The surface this binder covers combines a helix rich in lysine and arginine, the polar loop that follows it, and a hydrophobic patch formed by strands and a stretch near the end of the chain. It belongs to a GIY-YIG domain-containing protein from a viral metagenome, and the binder is an antibody Fv.

Target sequence: MVCSKCKQPGHNVTSCNMVSPMTEPTYVPPEKKENTYYCYFLGQHNNWNGQTYNGYTTNLKRRLRQHNGEIKGGAWATTAKDNGSWSFIAVLTSSSWQSISRAMACEWNCRYPTRKKPRPKIYAGSEGRINSLSEIFTHIKDDVRLYIHPEFYDQSVNLNLPSHVTLCTNLDELSNK

Starting design: VH: EVQLVQSGAEVKKPGASVKVSCKASGYSFYNYFMYWVRQAPGQGLEWIGEILPFILLKNFNEKFKSRATLTVDTSTSTAYLELSSLRSEDTAVYYCARYSLEFYWGQGTLVTVSS VL: DIQMTQSPSSLSASVGDRVTITCKASQNVDDVLAWFQQKPGKAPKGLIRSADTLLSGVPSRFSGSGSGTDFTLTISSLQPEDFATYYCQQDNDDPVTFGQGTKVEIK

Folding the sequences together gives this model.
Amino acid sequence: MVCSKCKQPGHNVTSCNMVSPMTEPTYVPPEKKENTYYCYFLGQHNNWNGQTYNGYTTNLKRRLRQHNGEIKGGAWATTAKDNGSWSFIAVLTSSSWQSISRAMACEWNCRYPTRKKPRPKIYAGSEGRINSLSEIFTHIKDDVRLYIHPEFYDQSVNLNLPSHVTLCTNLDELSNK
Amino acid sequence: EVQLVQSGAEVKKPGASVKVSCKASGYSFYNYFMYWVRQAPGQGLEWIGEILPFILLKNFNEKFKSRATLTVDTSTSTAYLELSSLRSEDTAVYYCARYSLEFYWGQGTLVTVSS
Amino acid sequence: DIQMTQSPSSLSASVGDRVTITCKASQNVDDVLAWFQQKPGKAPKGLIRSADTLLSGVPSRFSGSGSGTDFTLTISSLQPEDFATYYCQQDNDDPVTFGQGTKVEIK
Repeated sequence: MVCSKCKQPGHNVTSCNMVSPMTEPTYVPPEKKENTYYCYFLGQHNNWNGQTYNGYTTNLKRRLRQHNGEIKGGAWATTAKDNGSWSFIAVLTSSSWQSISRAMACEWNCRYPTRKKPRPKIYAGSEGRINSLSEIFTHIKDDVRLYIHPEFYDQSVNLNLPSHVTLCTNLDELSNK
Repeated sequence: EVQLVQSGAEVKKPGASVKVSCKASGYSFYNYFMYWVRQAPGQGLEWIGEILPFILLKNFNEKFKSRATLTVDTSTSTAYLELSSLRSEDTAVYYCARYSLEFYWGQGTLVTVSS
Repeated sequence: DIQMTQSPSSLSASVGDRVTITCKASQNVDDVLAWFQQKPGKAPKGLIRSADTLLSGVPSRFSGSGSGTDFTLTISSLQPEDFATYYCQQDNDDPVTFGQGTKVEIK
């Protein structure tokens, strides 16, 4: 179940505590809504050069578990691998992403960094997907908060990240309260 | 081999805080949710919350949300639960657990709150 | 919050008996249901994930079934080491919730 107001799984609109005047200017929610939608990249922690995947979600926990076969509903491409091998290698979010269409657009740009099919082979594997972020952010102009798996931190320092992309180290900011 | 080793038993007075540690080994600490669950004497199991260390994604049981703090120290692969404003009903064994295709539990930390 | 109700709260059985424990969720939890065994003074031990998937090292006499709201743990032939308290747990929706437990005692 996904809350129809905040788009977060795990509660409904009545437990969201949104007194929805539905007009954004007159209501300040009791907590900051920095991350309602996520775009993410997966690599395989037992073979970083192996297959990768990217997607979007409103629930990182459920989605990762689905990809790893812990619960049903994983993507066809990820369910072809041995269970338990997928790990997030990057997560993107933005407070400006307030609709599913924004998340879908972000996911498409992540899938096709050049905005053309197919994705270039230089962007294959986990390292390649991280390298593709520089080109992706030439197309995604939202103020994005970018989280990188520690295995790829040294590589991420070398990315040409524009000023609207923040490489985040304050991990408490992602708390779902 | 996956292991979760918790800090030792604590005795606290009402109103104090306690911080329980859970040191993980044998797996990639960043990539898995760490759950915190407690069990009062003679009672069932109660989920407090969870944290995904990679992005510090946290989810809380609303019952504990105002008093519980979940943190990690990635350099030591250690997760922490801090529970403040302790009450006698907080007396329990506190567990950390890594959930995935298998479930691994710490040995438990008895926290006793007595007035 | 999703309430998880186990039946029975306790039972007495003999070695060799078939034991069935049920768990009912107040709302749909798909198949995101686990079973745990706990002995006094010990941490819980996982038996089943995803309603029906046996975890590593768990004897084949344990099995799980169900989806949605109604779930069952079965021990096909009870052994002396199976006397314990059993918990179901849903992890489909936050907060994660456990059943109240079923104590299995020797007759």

Binder residues carry HC for the heavy chain or LC for the light chain, and numbering is sequential along each chain. At the start, HC CDR2 lies over target F88, L171 and L174, while HC E50 and LC D91 form salt bridges with target K61. HC CDR3 and parts of the light chain meet the target loop from G69 to K72. Every structure and every effect on binding described here is computed, not measured. Each trial mutates the best design so far, called the incumbent, and is compared with it.

What happens when HC Y32->W enlarges an aromatic ring in CDR1? The mutation is predicted to weaken binding and is dropped. The tyrosine only grazes target H45 and G84, and with tryptophan the complex cannot be modelled reliably. The larger ring may lack room, though no dependable structure shows this.

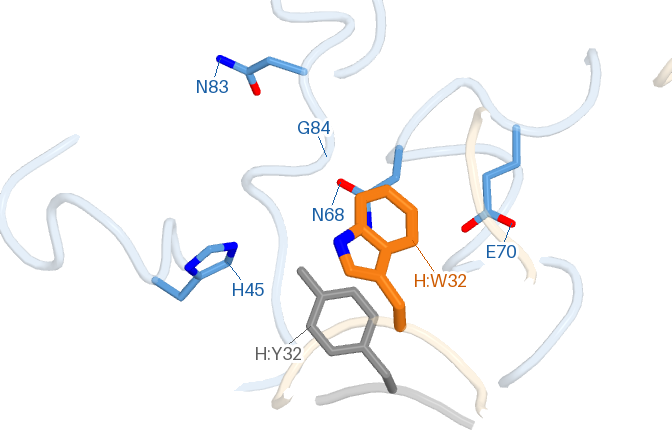
HC Y32->W, with the old side chain in gray, the new one in orange, and target H45, N68, E70, N83 and G84 in blue. These views use one predicted model apiece and draw its polar contacts as dashes; the text goes by what most predictions agree on, which may be fewer bonds.

Does the methyl group added by HC S28->T, also in CDR1, matter? It is predicted to be tolerated, with no clear gain, so serine stays. Neither side chain makes lasting contact with the target, and a new contact elsewhere, between HC I55 and target L171, brings no evident benefit.

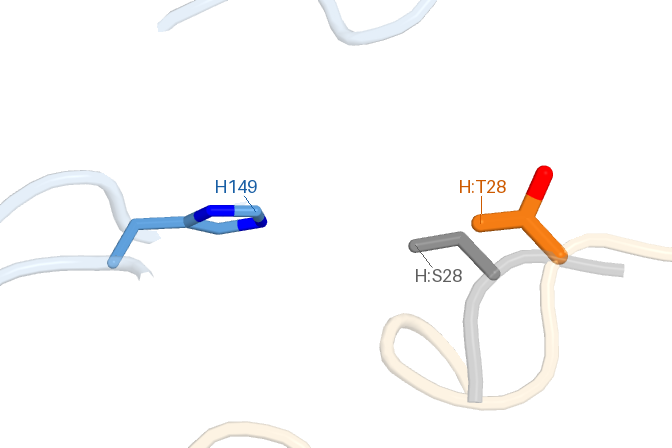
HC S28->T, shown with target H149.

How does CDR1 take an extra hydroxyl, through HC F33->Y? This is predicted to be very damaging, and the incumbent stands. The phenylalanine rests against target K61, whereas the tyrosine variant has no trustworthy placement on the target. Perhaps the ring sits where a hydroxyl finds neither space nor a hydrogen-bond partner.

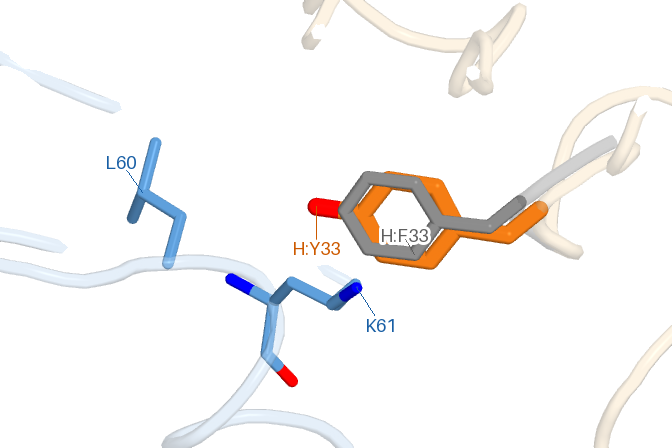
HC F33->Y, shown with target L60 and K61.

What does a negative charge do in CDR3, with HC S100->D? Binding is predicted to weaken sharply, and the mutation is discarded. The serine hydrogen-bonds to target E70, while aspartate leaves the arrangement of the complex uncertain. Repulsion between neighbouring carboxylates is a plausible cause.

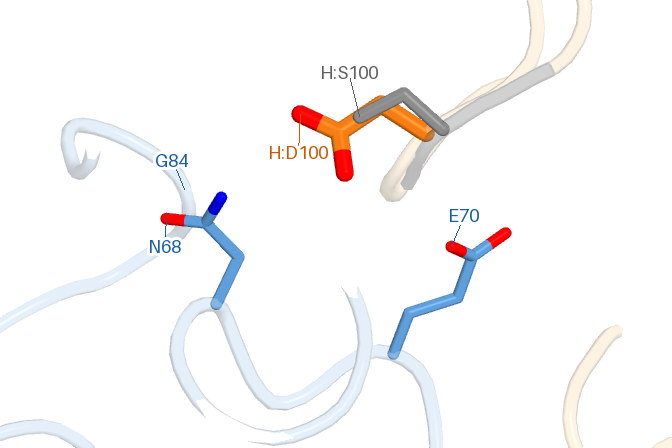
HC S100->D, shown with target N68, E70 and G84.

What if HC S100->G removes that side chain? This is predicted to strengthen binding, and the variant becomes the incumbent. Glycine gives up the hydrogen bond to target E70 and only brushes that residue. Taken with the aspartate result, this suggests that small size or backbone freedom is worth more here than a polar contact.

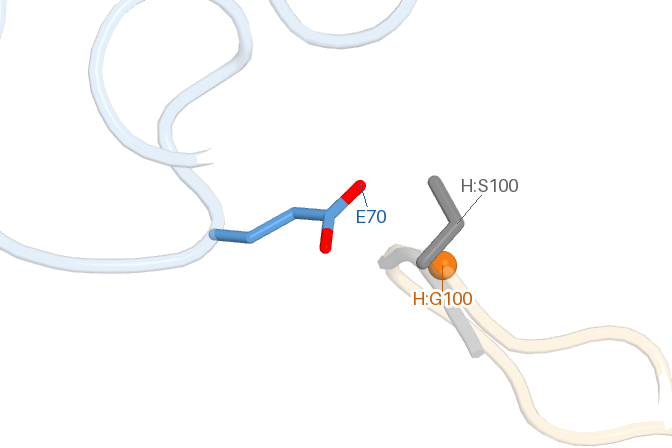
HC S100->G, shown with target E70.

How does a hydrophobic residue fare in the framework, with LC R49->L? It is predicted to be highly damaging, so arginine stays. Arginine lightly touches target G69 and E70, and leucine keeps only a faint contact with E70. A hydrogen bond gained between HC K65 and the backbone of target K177 does not compensate.

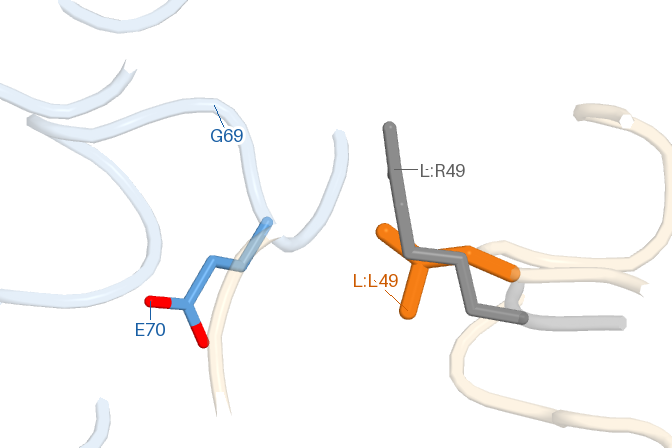
LC R49->L, shown with target G69 and E70.

What about a polar aromatic at the same position, LC R49->Y? This too is predicted to weaken binding greatly and is dropped. Tyrosine skims target G69 and E70 just as arginine does, so contacts do not explain the loss. Both replacements remove a positive charge near target E70, which may be what matters.

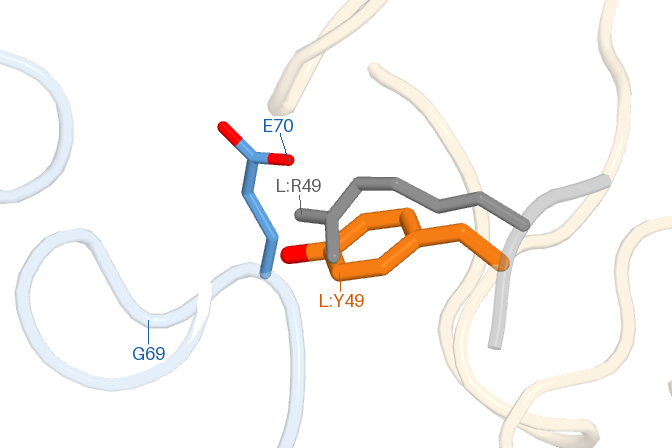
LC R49->Y, shown with target G69 and E70.

Back in CDR1, what comes of HC S28->I? The prediction is weaker binding, and serine is kept. Isoleucine presses against target H45, which serine hardly reaches, so added contact does not guarantee a gain. Since threonine is tolerated, the cost may come from greater bulk or the missing hydroxyl.

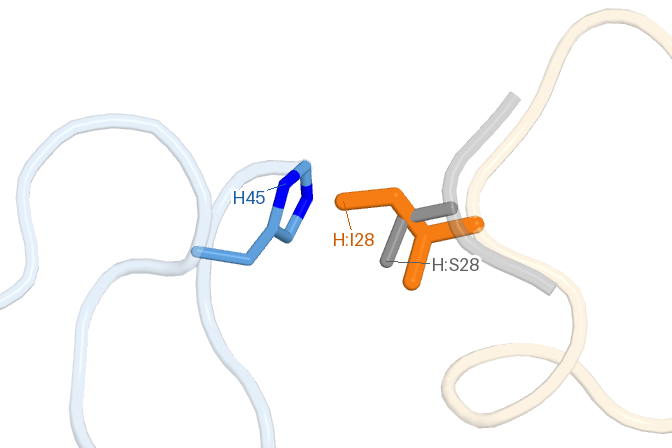
HC S28->I, shown with target H45.

What follows when CDR1 and CDR2 change together, in HC N31->S/E50->H? The pair is predicted to be advantageous, and both mutations enter the incumbent. Serine keeps asparagine's packing against target H45 and its hydrogen bond to S87, but loses the packing against S87 and the bond to H149. Histidine still lies against target K61, with a hydrogen bond replacing glutamate's salt bridge. HC S28 also settles against target H45. Neither mutation is tested alone, so neither can take the credit.

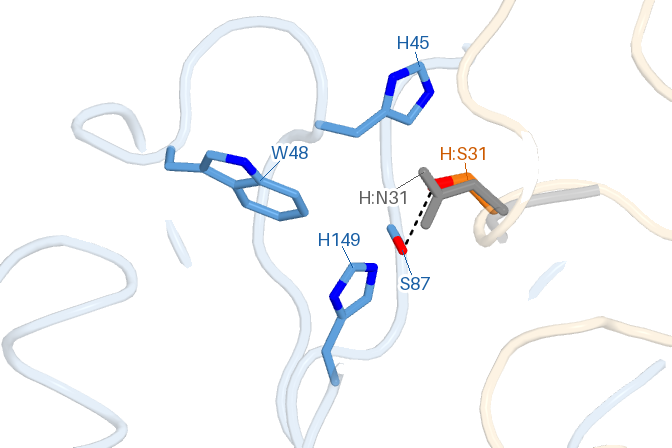
HC N31->S, shown with target H45, W48, S87 and H149.

Does the length of an acidic side chain count in CDR1, with LC D31->E? Predicted binding is essentially unchanged, and aspartate remains. Both residues lie against target K72, but aspartate forms a salt bridge with it, while glutamate hydrogen-bonds to its backbone. The two arrangements appear to be of similar value.

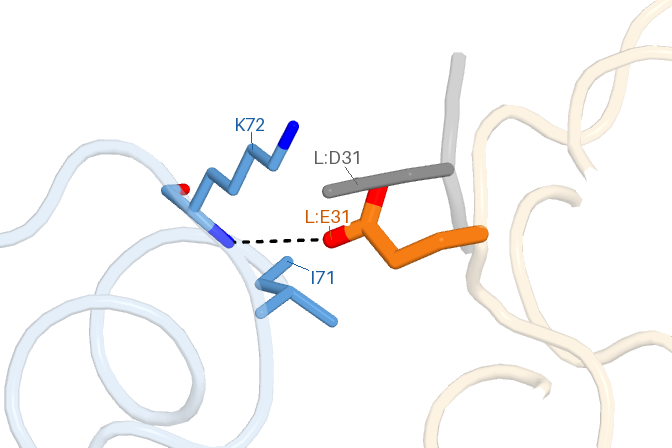
LC D31->E, shown with target I71 and K72.

What is the effect of a small polar residue in CDR2, through HC L56->S? The mutation is predicted to strengthen binding and is carried forward. Leucine makes only glancing contact with target N170, L171 and D172, and serine is similarly loose against L171 and S175. The contacts offer no clear explanation, though a hydrophobic side chain that buries so little against the target may be better replaced by one that suits water.

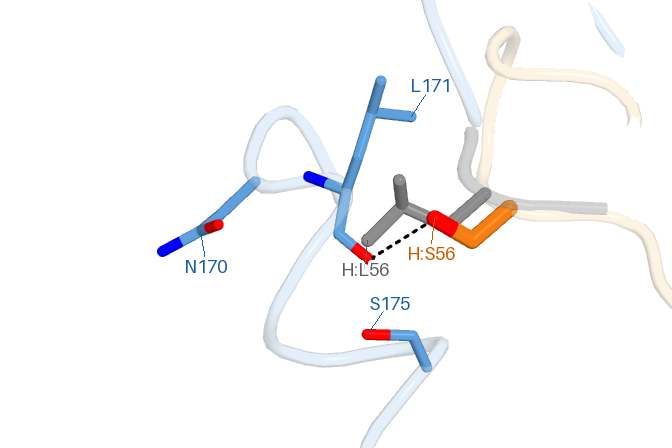
HC L56->S, shown with target N170, L171 and S175.

How does the same loop respond to HC P53->F? The mutation is predicted to be tolerated, but brings no advantage and is not adopted. Proline and phenylalanine both sit at the edge of contact with target L171. Nearby, HC F54 gains packing against target P150 while HC I55 loses it against target L171, changes that may cancel.

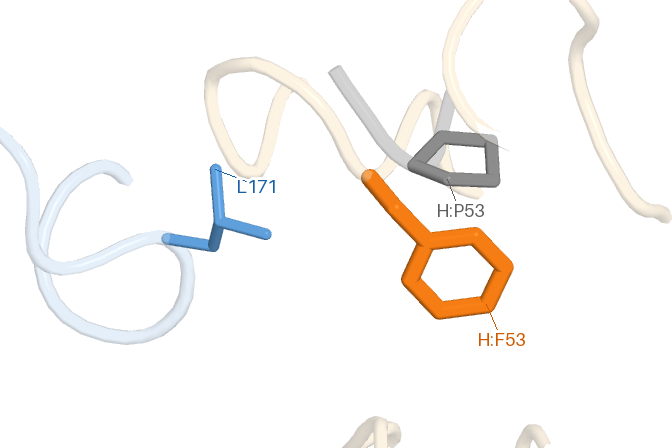
HC P53->F, shown with target L171.

What happens when LC D91->F trades a charge for a ring in CDR3? Binding is predicted to stay about level, and the incumbent is retained. Aspartate's salt bridges to target K61 and R65 disappear, along with its packing against R65, while the hydrogen bond from the binder's backbone to R65 survives. HC L57 gains contact with target K61, but HC F54 loses its packing against target I89, and LC S50 and LC N92 lose hydrogen bonds to target E70 and R62, respectively. The contacts leave it unclear why these losses cost so little.

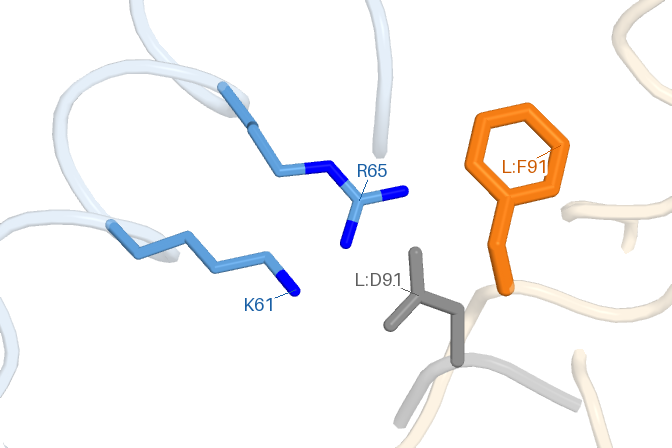
LC D91->F, shown with target K61 and R65.

What does a more constrained backbone do in CDR2, with HC I55->P? It is predicted to be advantageous, and proline joins the incumbent. Isoleucine lies against target Y147, L171 and L174, whereas proline meets V91 and L174. The neighbouring HC F54 gives up target V91 and gains P150 and L171, and HC L57 reaches target K61. Proline may hold the loop in a shape that fits the hydrophobic patch more closely.

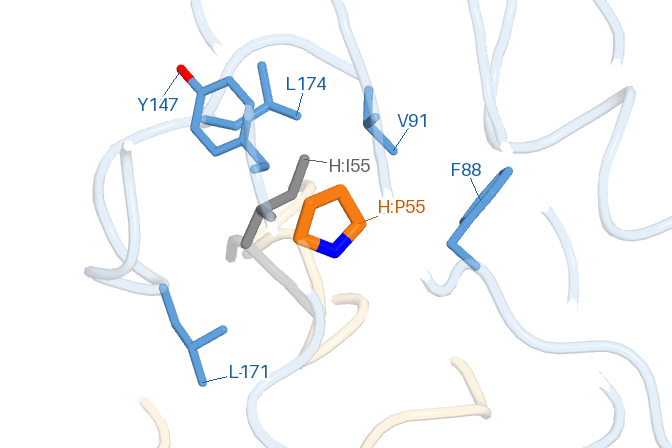
HC I55->P, shown with target F88, V91, Y147, L171 and L174.

How does a larger, nonpolar side chain do in CDR2 of the other chain, with LC S50->L? The predicted effect is neutral, so serine stays. Its hydrogen bond to the backbone of target E70 gives way to leucine's packing against E70 and I71. LC R49 now bonds to that backbone, which may help offset the loss. Contacts between HC F54 and target L171, and between LC N92 and target R62, also lapse.

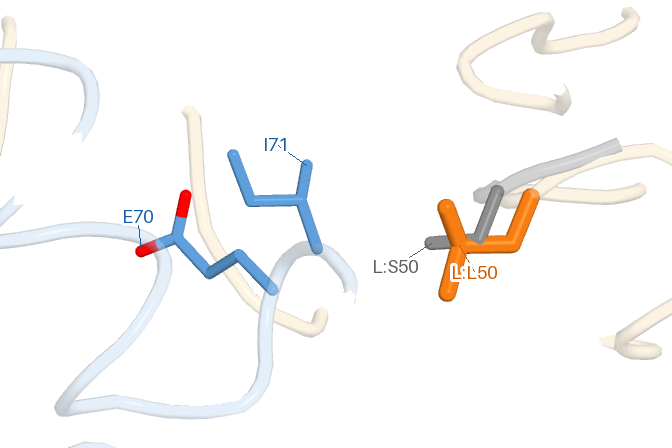
LC S50->L, shown with target E70 and I71.

What results when HC P55->V puts a branched side chain back into CDR2? Valine is predicted to weaken binding, and proline is kept. In place of proline's contacts with target V91 and L174, valine meets Y147, T169 and L171 and forms a backbone-to-backbone hydrogen bond with L171. HC F54 regains target V91 but loses Y147 and P150, and HC Y32 loses a hydrogen bond to target H45. With both isoleucine and valine behind proline, loop shape seems more important here than hydrophobicity alone.

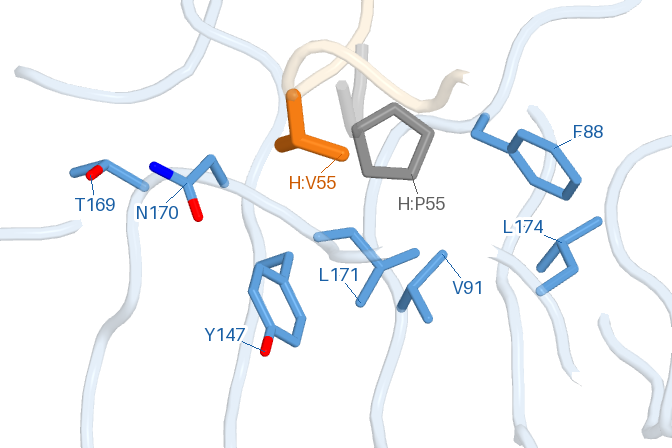
HC P55->V, shown with target V91, Y147, T169, L171 and L174.

The best design overall carries HC N31->S/E50->H/I55->P/L56->S/S100->G and an unchanged light chain. It is predicted to bind far better than the starting design, and its interface is modelled with confidence.

Final design: VH: EVQLVQSGAEVKKPGASVKVSCKASGYSFYSYFMYWVRQAPGQGLEWIGHILPFPSLKNFNEKFKSRATLTVDTSTSTAYLELSSLRSEDTAVYYCARYGLEFYWGQGTLVTVSS VL: DIQMTQSPSSLSASVGDRVTITCKASQNVDDVLAWFQQKPGKAPKGLIRSADTLLSGVPSRFSGSGSGTDFTLTISSLQPEDFATYYCQQDNDDPVTFGQGTKVEIK

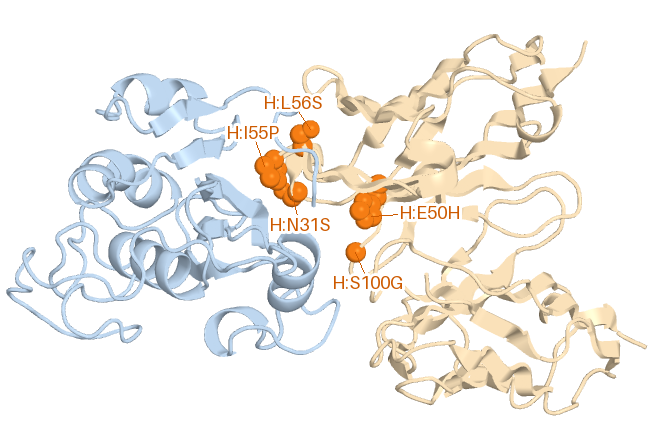
The whole final complex, with the target in pale blue, the binder in pale orange and the side chains that differ from the start as orange spheres.

Against this target, the predictions favor a closely fitted HC CDR2 over the hydrophobic patch. The aromatic HC F54 is its centre, spanning target F88 to A90, Y147 to P150, and L171, with support from HC Y30, HC L52 and HC L57. Proline is preferred at HC 55, and serine at HC 56, where in the final design it hydrogen-bonds to the backbone of target L171.

On the basic helix, the favored design surrounds target K61 with the ring of HC F33, hydrogen bonds from HC Y35 and HC H50, and the charges of LC D91 and LC D94. Individual salt bridges appear negotiable, since those at LC 31 and LC 91 can go with little predicted change. Near target H45, the predictions favor serine at HC 28 and tyrosine at HC 32, while HC S31 is supported only together with HC H50. Beside target E70, they favor glycine at HC 100 and a positively charged arginine at LC 49.

The changes predicted to cost most are aspartate at HC 100, tyrosine at HC 33, and leucine or tyrosine at LC 49. The predictions also advise against tryptophan at HC 32, isoleucine at HC 28 and valine at HC 55.